Nanobody replacements against a DUF2442 domain

The target was a DUF2442 domain-containing protein from Thiotrichaceae, or possibly one domain of it. The site lay mostly on beta strands, where acidic side chains sat among valines and a few basic residues, and it extended to a loop near the C terminus.

Target sequence: MNSAVNTPWVKPVKVVAHKNYHLDVVMEDEREFCLDLSGLINRRQIFWRLKNSHYFKQVNIDPLGGLCWPEGEDISPEKILHYVVT

Starting nanobody: QVQLQESGGGLVQAGGSLRLSCAASGGTDGRSPMGWFRQAPGKEREFVAASGRIPGRTYYADSVRGRFTISRDNAKNTVYLEMNSLKPEDTAVYYCAAPNPYFARPTEEEQYAFWGQGTQVTVSS

The two are predicted to dock like this:
Amino acid sequence: MNSAVNTPWVKPVKVVAHKNYHLDVVMEDEREFCLDLSGLINRRQIFWRLKNSHYFKQVNIDPLGGLCWPEGEDISPEKILHYVVT
Amino acid sequence: QVQLQESGGGLVQAGGSLRLSCAASGGTDGRSPMGWFRQAPGKEREFVAASGRIPGRTYYADSVRGRFTISRDNAKNTVYLEMNSLKPEDTAVYYCAAPNPYFARPTEEEQYAFWGQGTQVTVSS
């Protein structure tokens, strides 16, 4: 059983962007994930700015524990684990 | 399938040093967490050290903090455990481990799916 998928939501404390729309994330309970956002970015027009790698690397963690970018793109906290690379 | 091969074990006098290596093949993007565990005769396997996904993020068991250093050469897909000030209590088979999938709580044994065969470290008094 992959416990990350079934664990109650906790907040990320660190995020680092990498190539190919990947993010490395550390959670406050020390779990570490790699996320692949390529599917999201390619399917949703609203994320068009994330296709630019310089912009993509500007990801941050908002006060509620979601991921966000300067122009308002966001991934809500409860959705983060949906993008974990398998 | 990730395959792990430890090397560098041996016999050393107390106070001495050893450097263990773990080469990974069949590998990932070179950022996957990698950990070291050890098992002494008659004891449960215990966490020693881990290198997390984010550069500079390392984890150590209290019993080795300050004496052991984990490092990583991503170009060679290899992790190292430099062991200094060795004590007889450090005698064990040391295992390198990697998780599957791209998720790990780096200090928790159950998060690791791939294991090397182990390398013996013996510290004589």

All structures and binding outcomes here were predicted by computation, and none was measured in an experiment. Residues are numbered sequentially along each chain, without an antibody scheme.

In the starting model, binder R31 in CDR1 and R53 in CDR2 both formed salt bridges with target D24, while binder I54 lay against target K14, V16 and V26. In CDR3, binder Y102 and A104 made main-chain hydrogen bonds with the backbone of target C34 and E32, much as a neighbouring strand would. Each variant was made from the parent sequence, meaning the best design up to that point.

The first variant, Y59N with Y102H, ranked worse than the start. In CDR2, binder Y59 had hydrogen-bonded to target E32, and Y102 had rested against target C34 and V85. The variant could not be placed reliably, so its contacts were unknown. Asparagine has less reach than tyrosine and histidine offers less packing surface, so either could have been responsible.

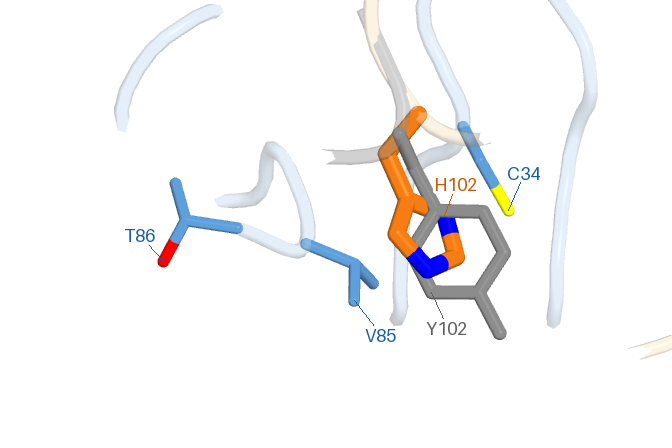
Y102H beside target C34, V85 and T86, with the old side chain in gray, the new one in orange and target residues in blue. Throughout, dashed lines are the polar contacts of just the one model drawn; the text goes by what most predictions agree on, which may be fewer bonds.

Y59H with P101Y scored below the parent sequence. Binder P101, in CDR3, had only grazed target V85 and T86. No dependable pose emerged, but histidine may have fallen short of target E32, or the new tyrosine may have crowded the target's C terminus.

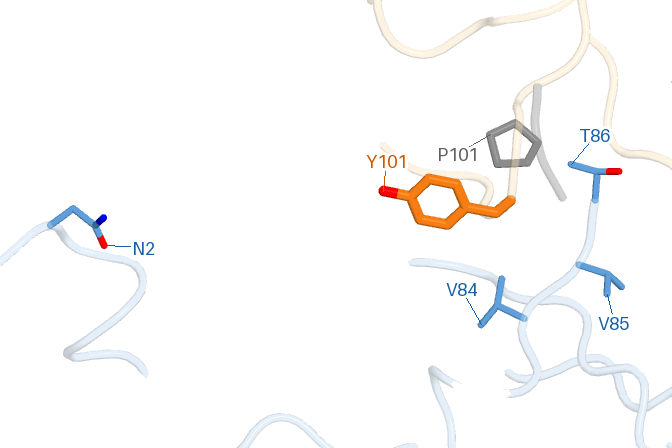
P101Y with target N2, V84, V85 and T86.

For Y59F with P101T, predicted affinity was lower. Phenylalanine kept the ring but lacked the hydroxyl that had bonded to target E32. That suggested a role for the hydroxyl, although the pose was uncertain and the loss of proline could also have explained the result.

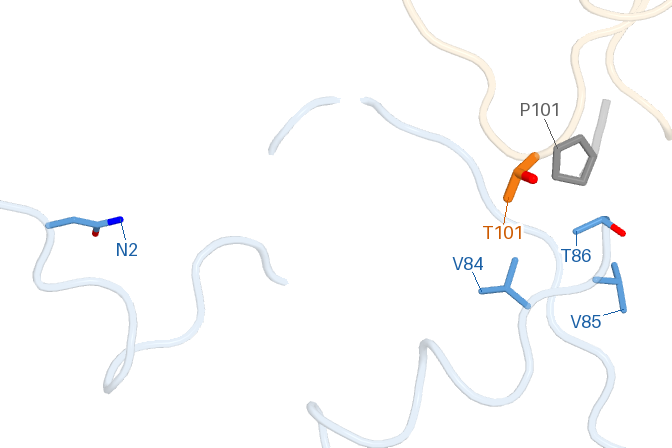
P101T near target N2, V84, V85 and T86.

Combining P33L with Y59A made the modelled interaction weaker. Binder P33 in CDR1 had just brushed target E32, and alanine at 59 could not supply the tyrosine's hydrogen bond to that same glutamate. The new arrangement was unresolved. Every variant lacking Y59 had now fallen behind, though always with a second replacement present.

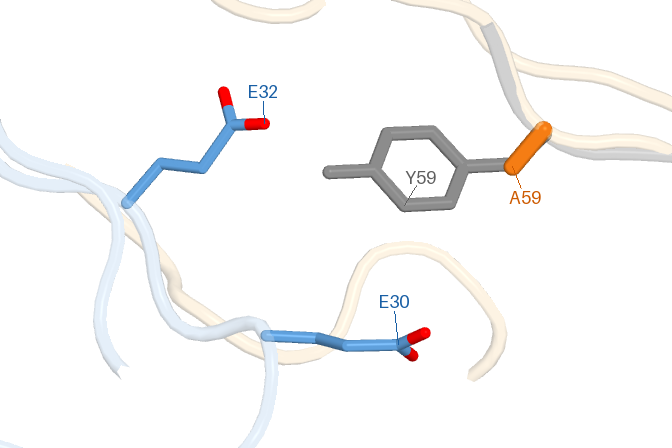
Y59A laid onto the parent's pose, with target E30 and E32.

The CDR3 replacements P101G, E108D and Q111E together ranked worse. Neither binder E108 nor Q111 had held a steady contact, and the variant had no trustworthy pose, so the contacts offered little explanation.

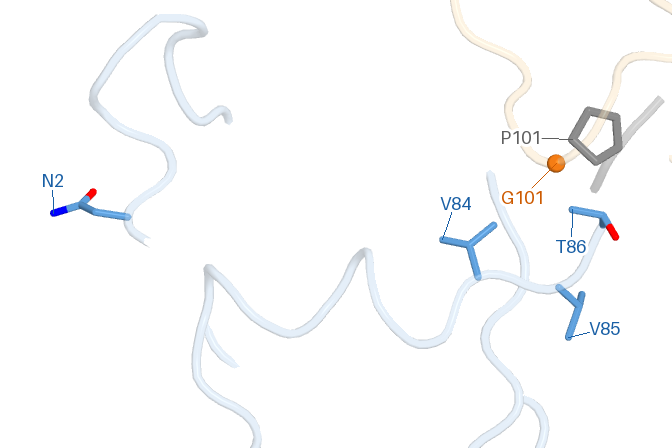
P101G with target N2, V84, V85 and T86.

P101G alone also scored below the parent sequence, again without a reliable pose. Proline restricts the backbone, whereas glycine frees it. Since binder P101 had hardly touched the target, its value in this version of CDR3 probably lay in shaping the loop.

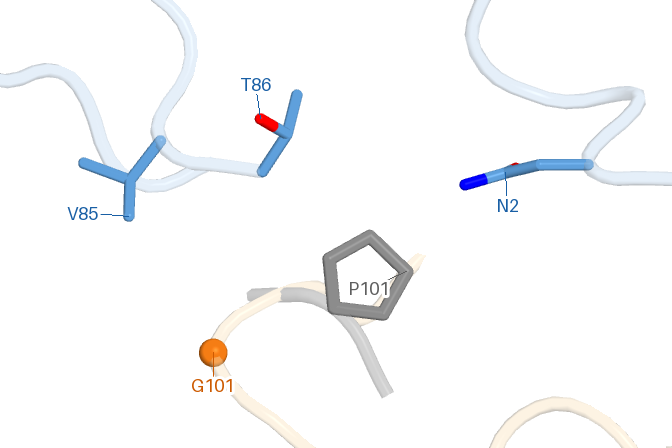
P101G beside target N2, V85 and T86.

With R53K and Q111E, predicted affinity was lower. Binder R53 had lain against target D24 and E32, making a salt bridge to the former and a backbone hydrogen bond to the latter. Lysine kept the charge but lacked arginine's flat, multiply hydrogen-bonding guanidinium group. That was a plausible cause, though the variant could not be positioned with confidence and Q111E could not be excluded.

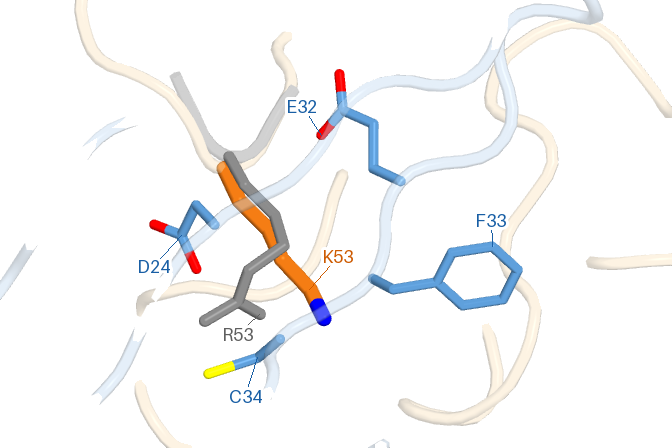
R53K among target D24, E32, F33 and C34.

G30S, P99I and F103E together ranked better, and all three were carried into a new parent sequence. Binder F103 had packed against target R31 and F33. Glutamate retained the contact with target F33 and formed a salt bridge with target R31, giving that positive charge a complementary partner. Binder positions 30 in CDR1 and 99 in CDR3 made no lasting contact before or after. The salt bridge was the visible gain, but the other replacements may have helped through loop shape.

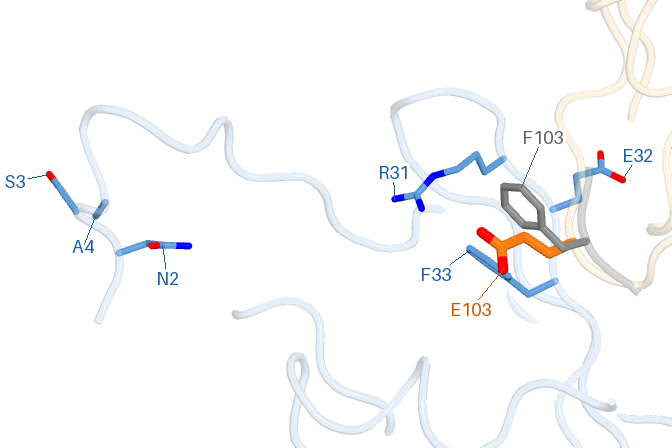
F103E with nearby target residues, including R31, E32 and F33.

A104G made the modelled interaction stronger and was kept. Glycine preserved the main-chain hydrogen bond to target E32, and the changes appeared around it. Binder R105 moved its salt bridge from target D29 to E30 and no longer held its charge close to that of target R31, while binder Y102 gained contact with target T86. Removing the methyl group probably let CDR3 settle along the strand with less electrostatic repulsion.

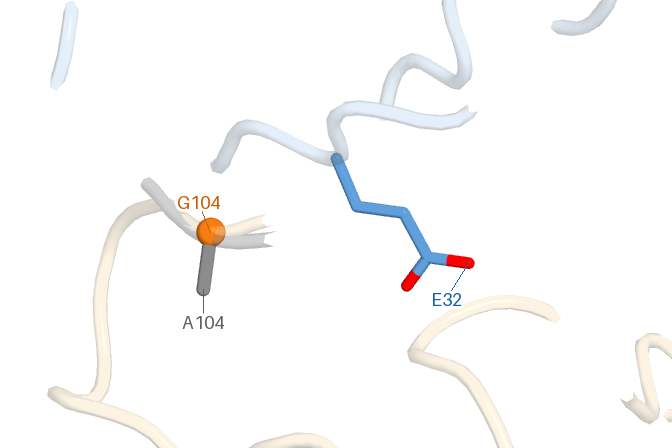
A104G next to target E32.

S32A in CDR1 scored about level with the parent sequence and was not retained. Neither serine nor alanine engaged the target steadily. Binder Y102 lost its contact with target T86, which suggested that this contact was worth little.

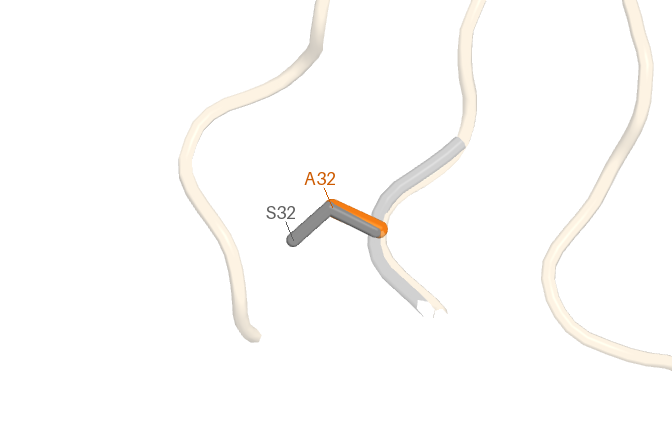
S32A, with no target residue close enough to draw.

P101G with E108D scored above the parent sequence, and both replacements were carried forward. Neither position had a steady contact before or after, and binder Y102 again let go of target T86, so the contacts did not explain the gain. P101G had hurt the starting design, both alone and alongside E108D and Q111E. The loop now held I99, E103 and G104 and may have accommodated a flexible residue differently, but the contributions of G101 and D108 could not be separated.

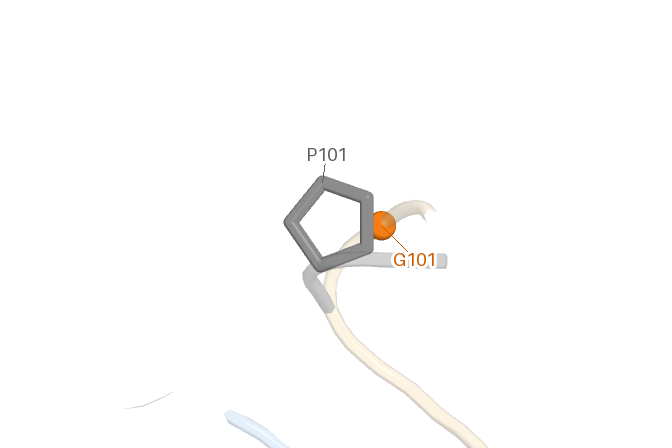
P101G, with no target residue within drawing distance.

E110S with Q111L left predicted affinity about the same, and the parent sequence stood. These CDR3 positions had no consistent target contact with either set of side chains, which fitted their tolerance of a lost charge and an added hydrophobic group.

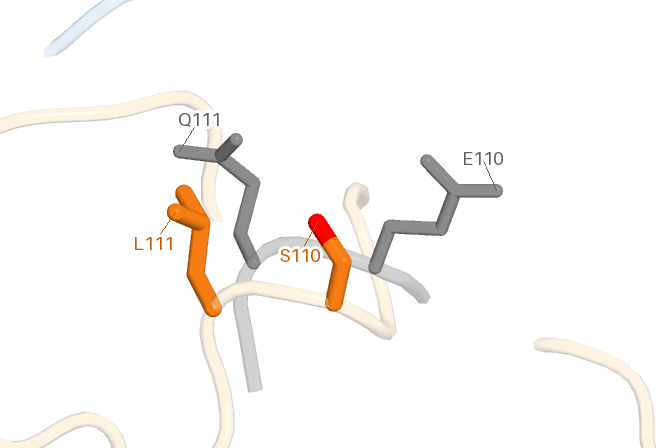
E110S and Q111L, with no target residue near enough to show.

The variant carrying R31D, G52R and P55V ranked far worse. Binder R31 had packed against and hydrogen-bonded to target H18, besides pairing with target D24, so aspartate would have set one acid against another. In CDR2, binder G52 had lightly touched target E32, perhaps leaving little room for arginine, while binder P55 had no steady partner. Charge reversal and crowding were both plausible, and there was no reliable pose to distinguish them.

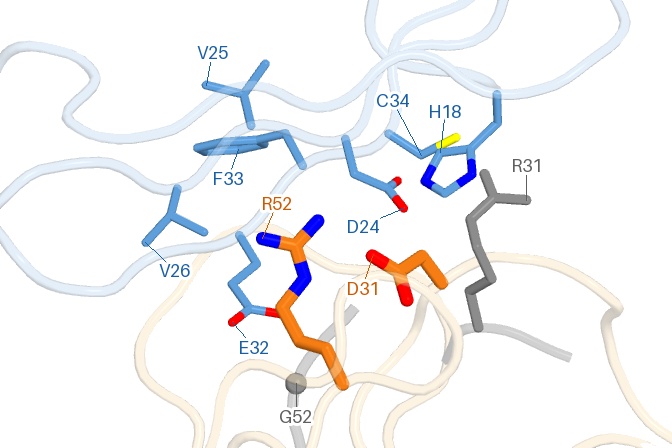
R31D and G52R laid onto the parent's pose, with target residues including H18, D24 and E32.

S32A, tried again on the updated parent sequence, ranked about the same and was left out. Binder position 32 still made no steady contact, and its hydroxyl appeared dispensable.

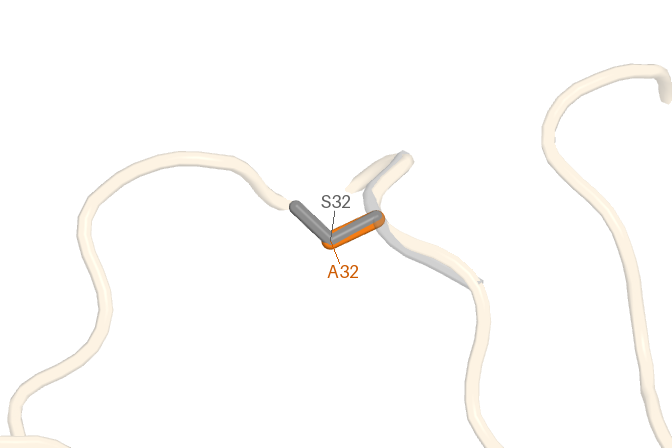
S32A, with no target residue close enough to appear.

T28I with E110S left the modelled interaction essentially unchanged, and neither was adopted. Binder position 28 in CDR1, like 110 in CDR3, had no stable partner on the target, and the more hydrophobic isoleucine found none.

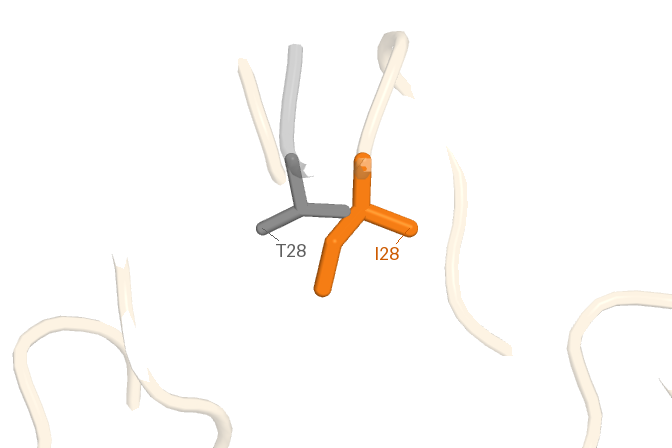
T28I, with no target residue in drawing range.

With R31E, Y102R and G104M, predicted affinity was far lower. The complex could not be modelled confidently, but each replacement had a likely cost. Glutamate at binder 31 would have faced the acidic target D24, arginine at 102 put a charge where tyrosine had covered target C34 and V85, and methionine added bulk at 104, where even alanine had ranked behind glycine.

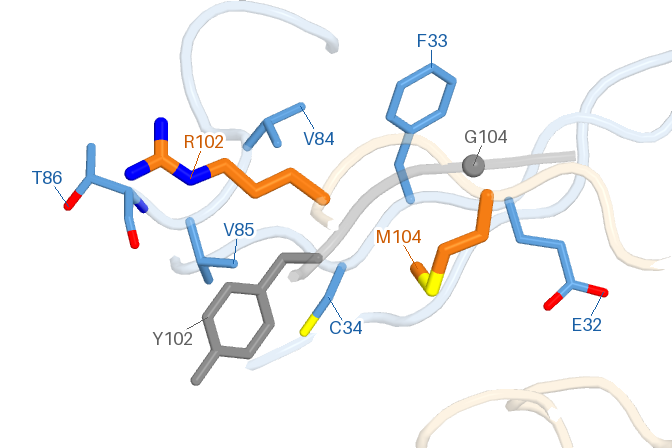
Y102R and G104M with target residues including E32, F33, C34 and V85.

G52D, R53G and R105K together scored far below the parent sequence. Glycine at binder 53 removed the side chain that had paired with target D24, and aspartate at 52 added negative charge near target E32. Lysine at binder 105 could in principle have kept the salt bridge to target E30, though perhaps not arginine's additional hydrogen bond to the backbone of target D29. Without a credible pose, a charge mismatch in CDR2 remained only a likely explanation.

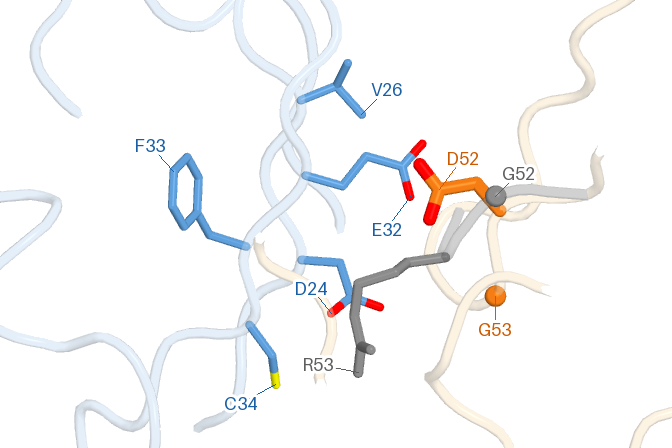
R53G and G52D laid onto the parent's pose, with target residues including D24, V26 and E32.

E103Y with the reversion D108E made the modelled interaction weaker. Tyrosine packed against target F33 as glutamate had, binder R53 gained a contact with the same phenylalanine, and binder position 108 remained without a steady partner. The salt bridge from binder E103 to target R31 was no longer evident in the parent sequence, so the contacts did not account for the decline. A looser electrostatic benefit of glutamate, or an effect of D108 on the loop, may have been lost.

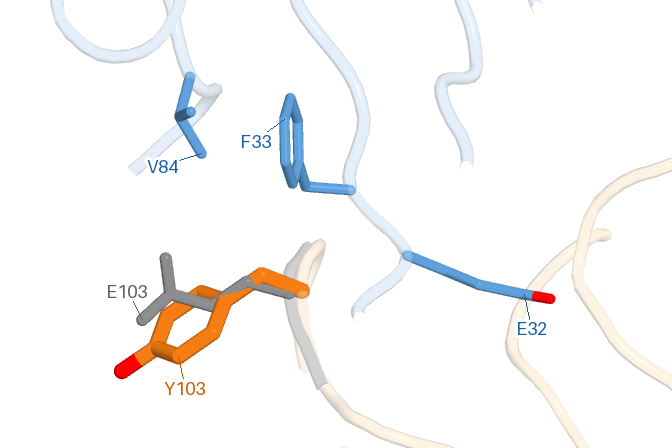
E103Y beside target E32, F33 and V84.

R53H with G104R ranked far worse and gave no dependable pose. Histidine, shorter and mostly neutral, was unlikely to reproduce the salt bridge from binder R53 to target D24. Arginine at binder 104 introduced a long side chain where the main chain had paired with target E32, so either replacement could have disrupted the centre of the interface.

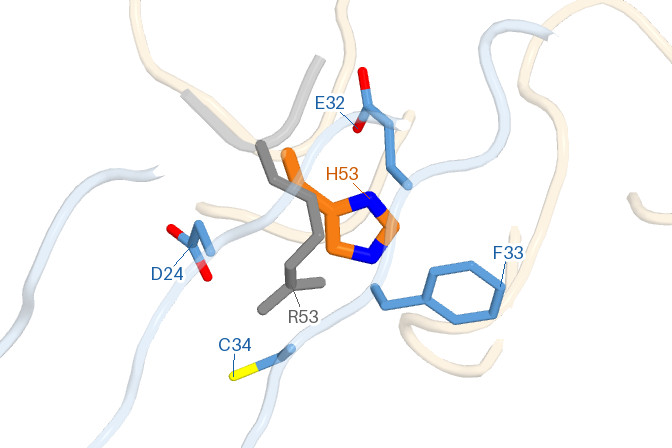
R53H among target D24, E32, F33 and C34.

The best design overall carried G30S, P99I, P101G, F103E, A104G and E108D. It ranked far better than the start, and its interface was predicted with moderate confidence.

Final nanobody: QVQLQESGGGLVQAGGSLRLSCAASGGTDSRSPMGWFRQAPGKEREFVAASGRIPGRTYYADSVRGRFTISRDNAKNTVYLEMNSLKPEDTAVYYCAAINGYEGRPTDEEQYAFWGQGTQVTVSS

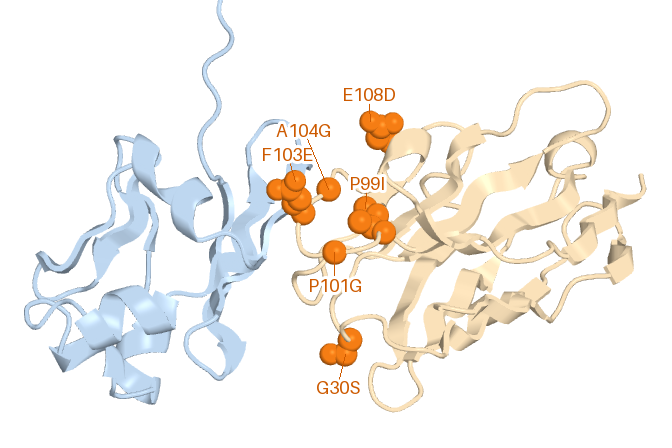
The whole final complex, with the target in pale blue, the binder in pale orange and side chains that differ from the start as orange spheres.

Taken together, the predictions favored a binder that met the target's acidic strands with arginines and hydrogen-bond donors. Binder R31 and R53 converged on target D24, binder Y59 offered its hydroxyl to target E32, and binder R105 paired with target E30. Nonpolar packing came from binder I54 against target V16 and V26, and from binder Y102 against target C34 and V85. Binder P106 lay against target E32, although it and binder I54 were never varied.

In CDR3, the models favored main-chain pairing with target E32 and C34, with glycine at binder 104, the only improvement isolated by a single replacement. Glutamate appeared to suit binder 103, beside target F33, while the choice at binder 101 seemed to depend on the rest of the loop. Replacements at binder 28, 32, 110 and 111 made little difference. On the evidence of combined replacements, the predictions argued against acids at binder 31, charged side chains at 52, bulk at 104, and giving up the arginine at 53 or the tyrosines at 59 and 102.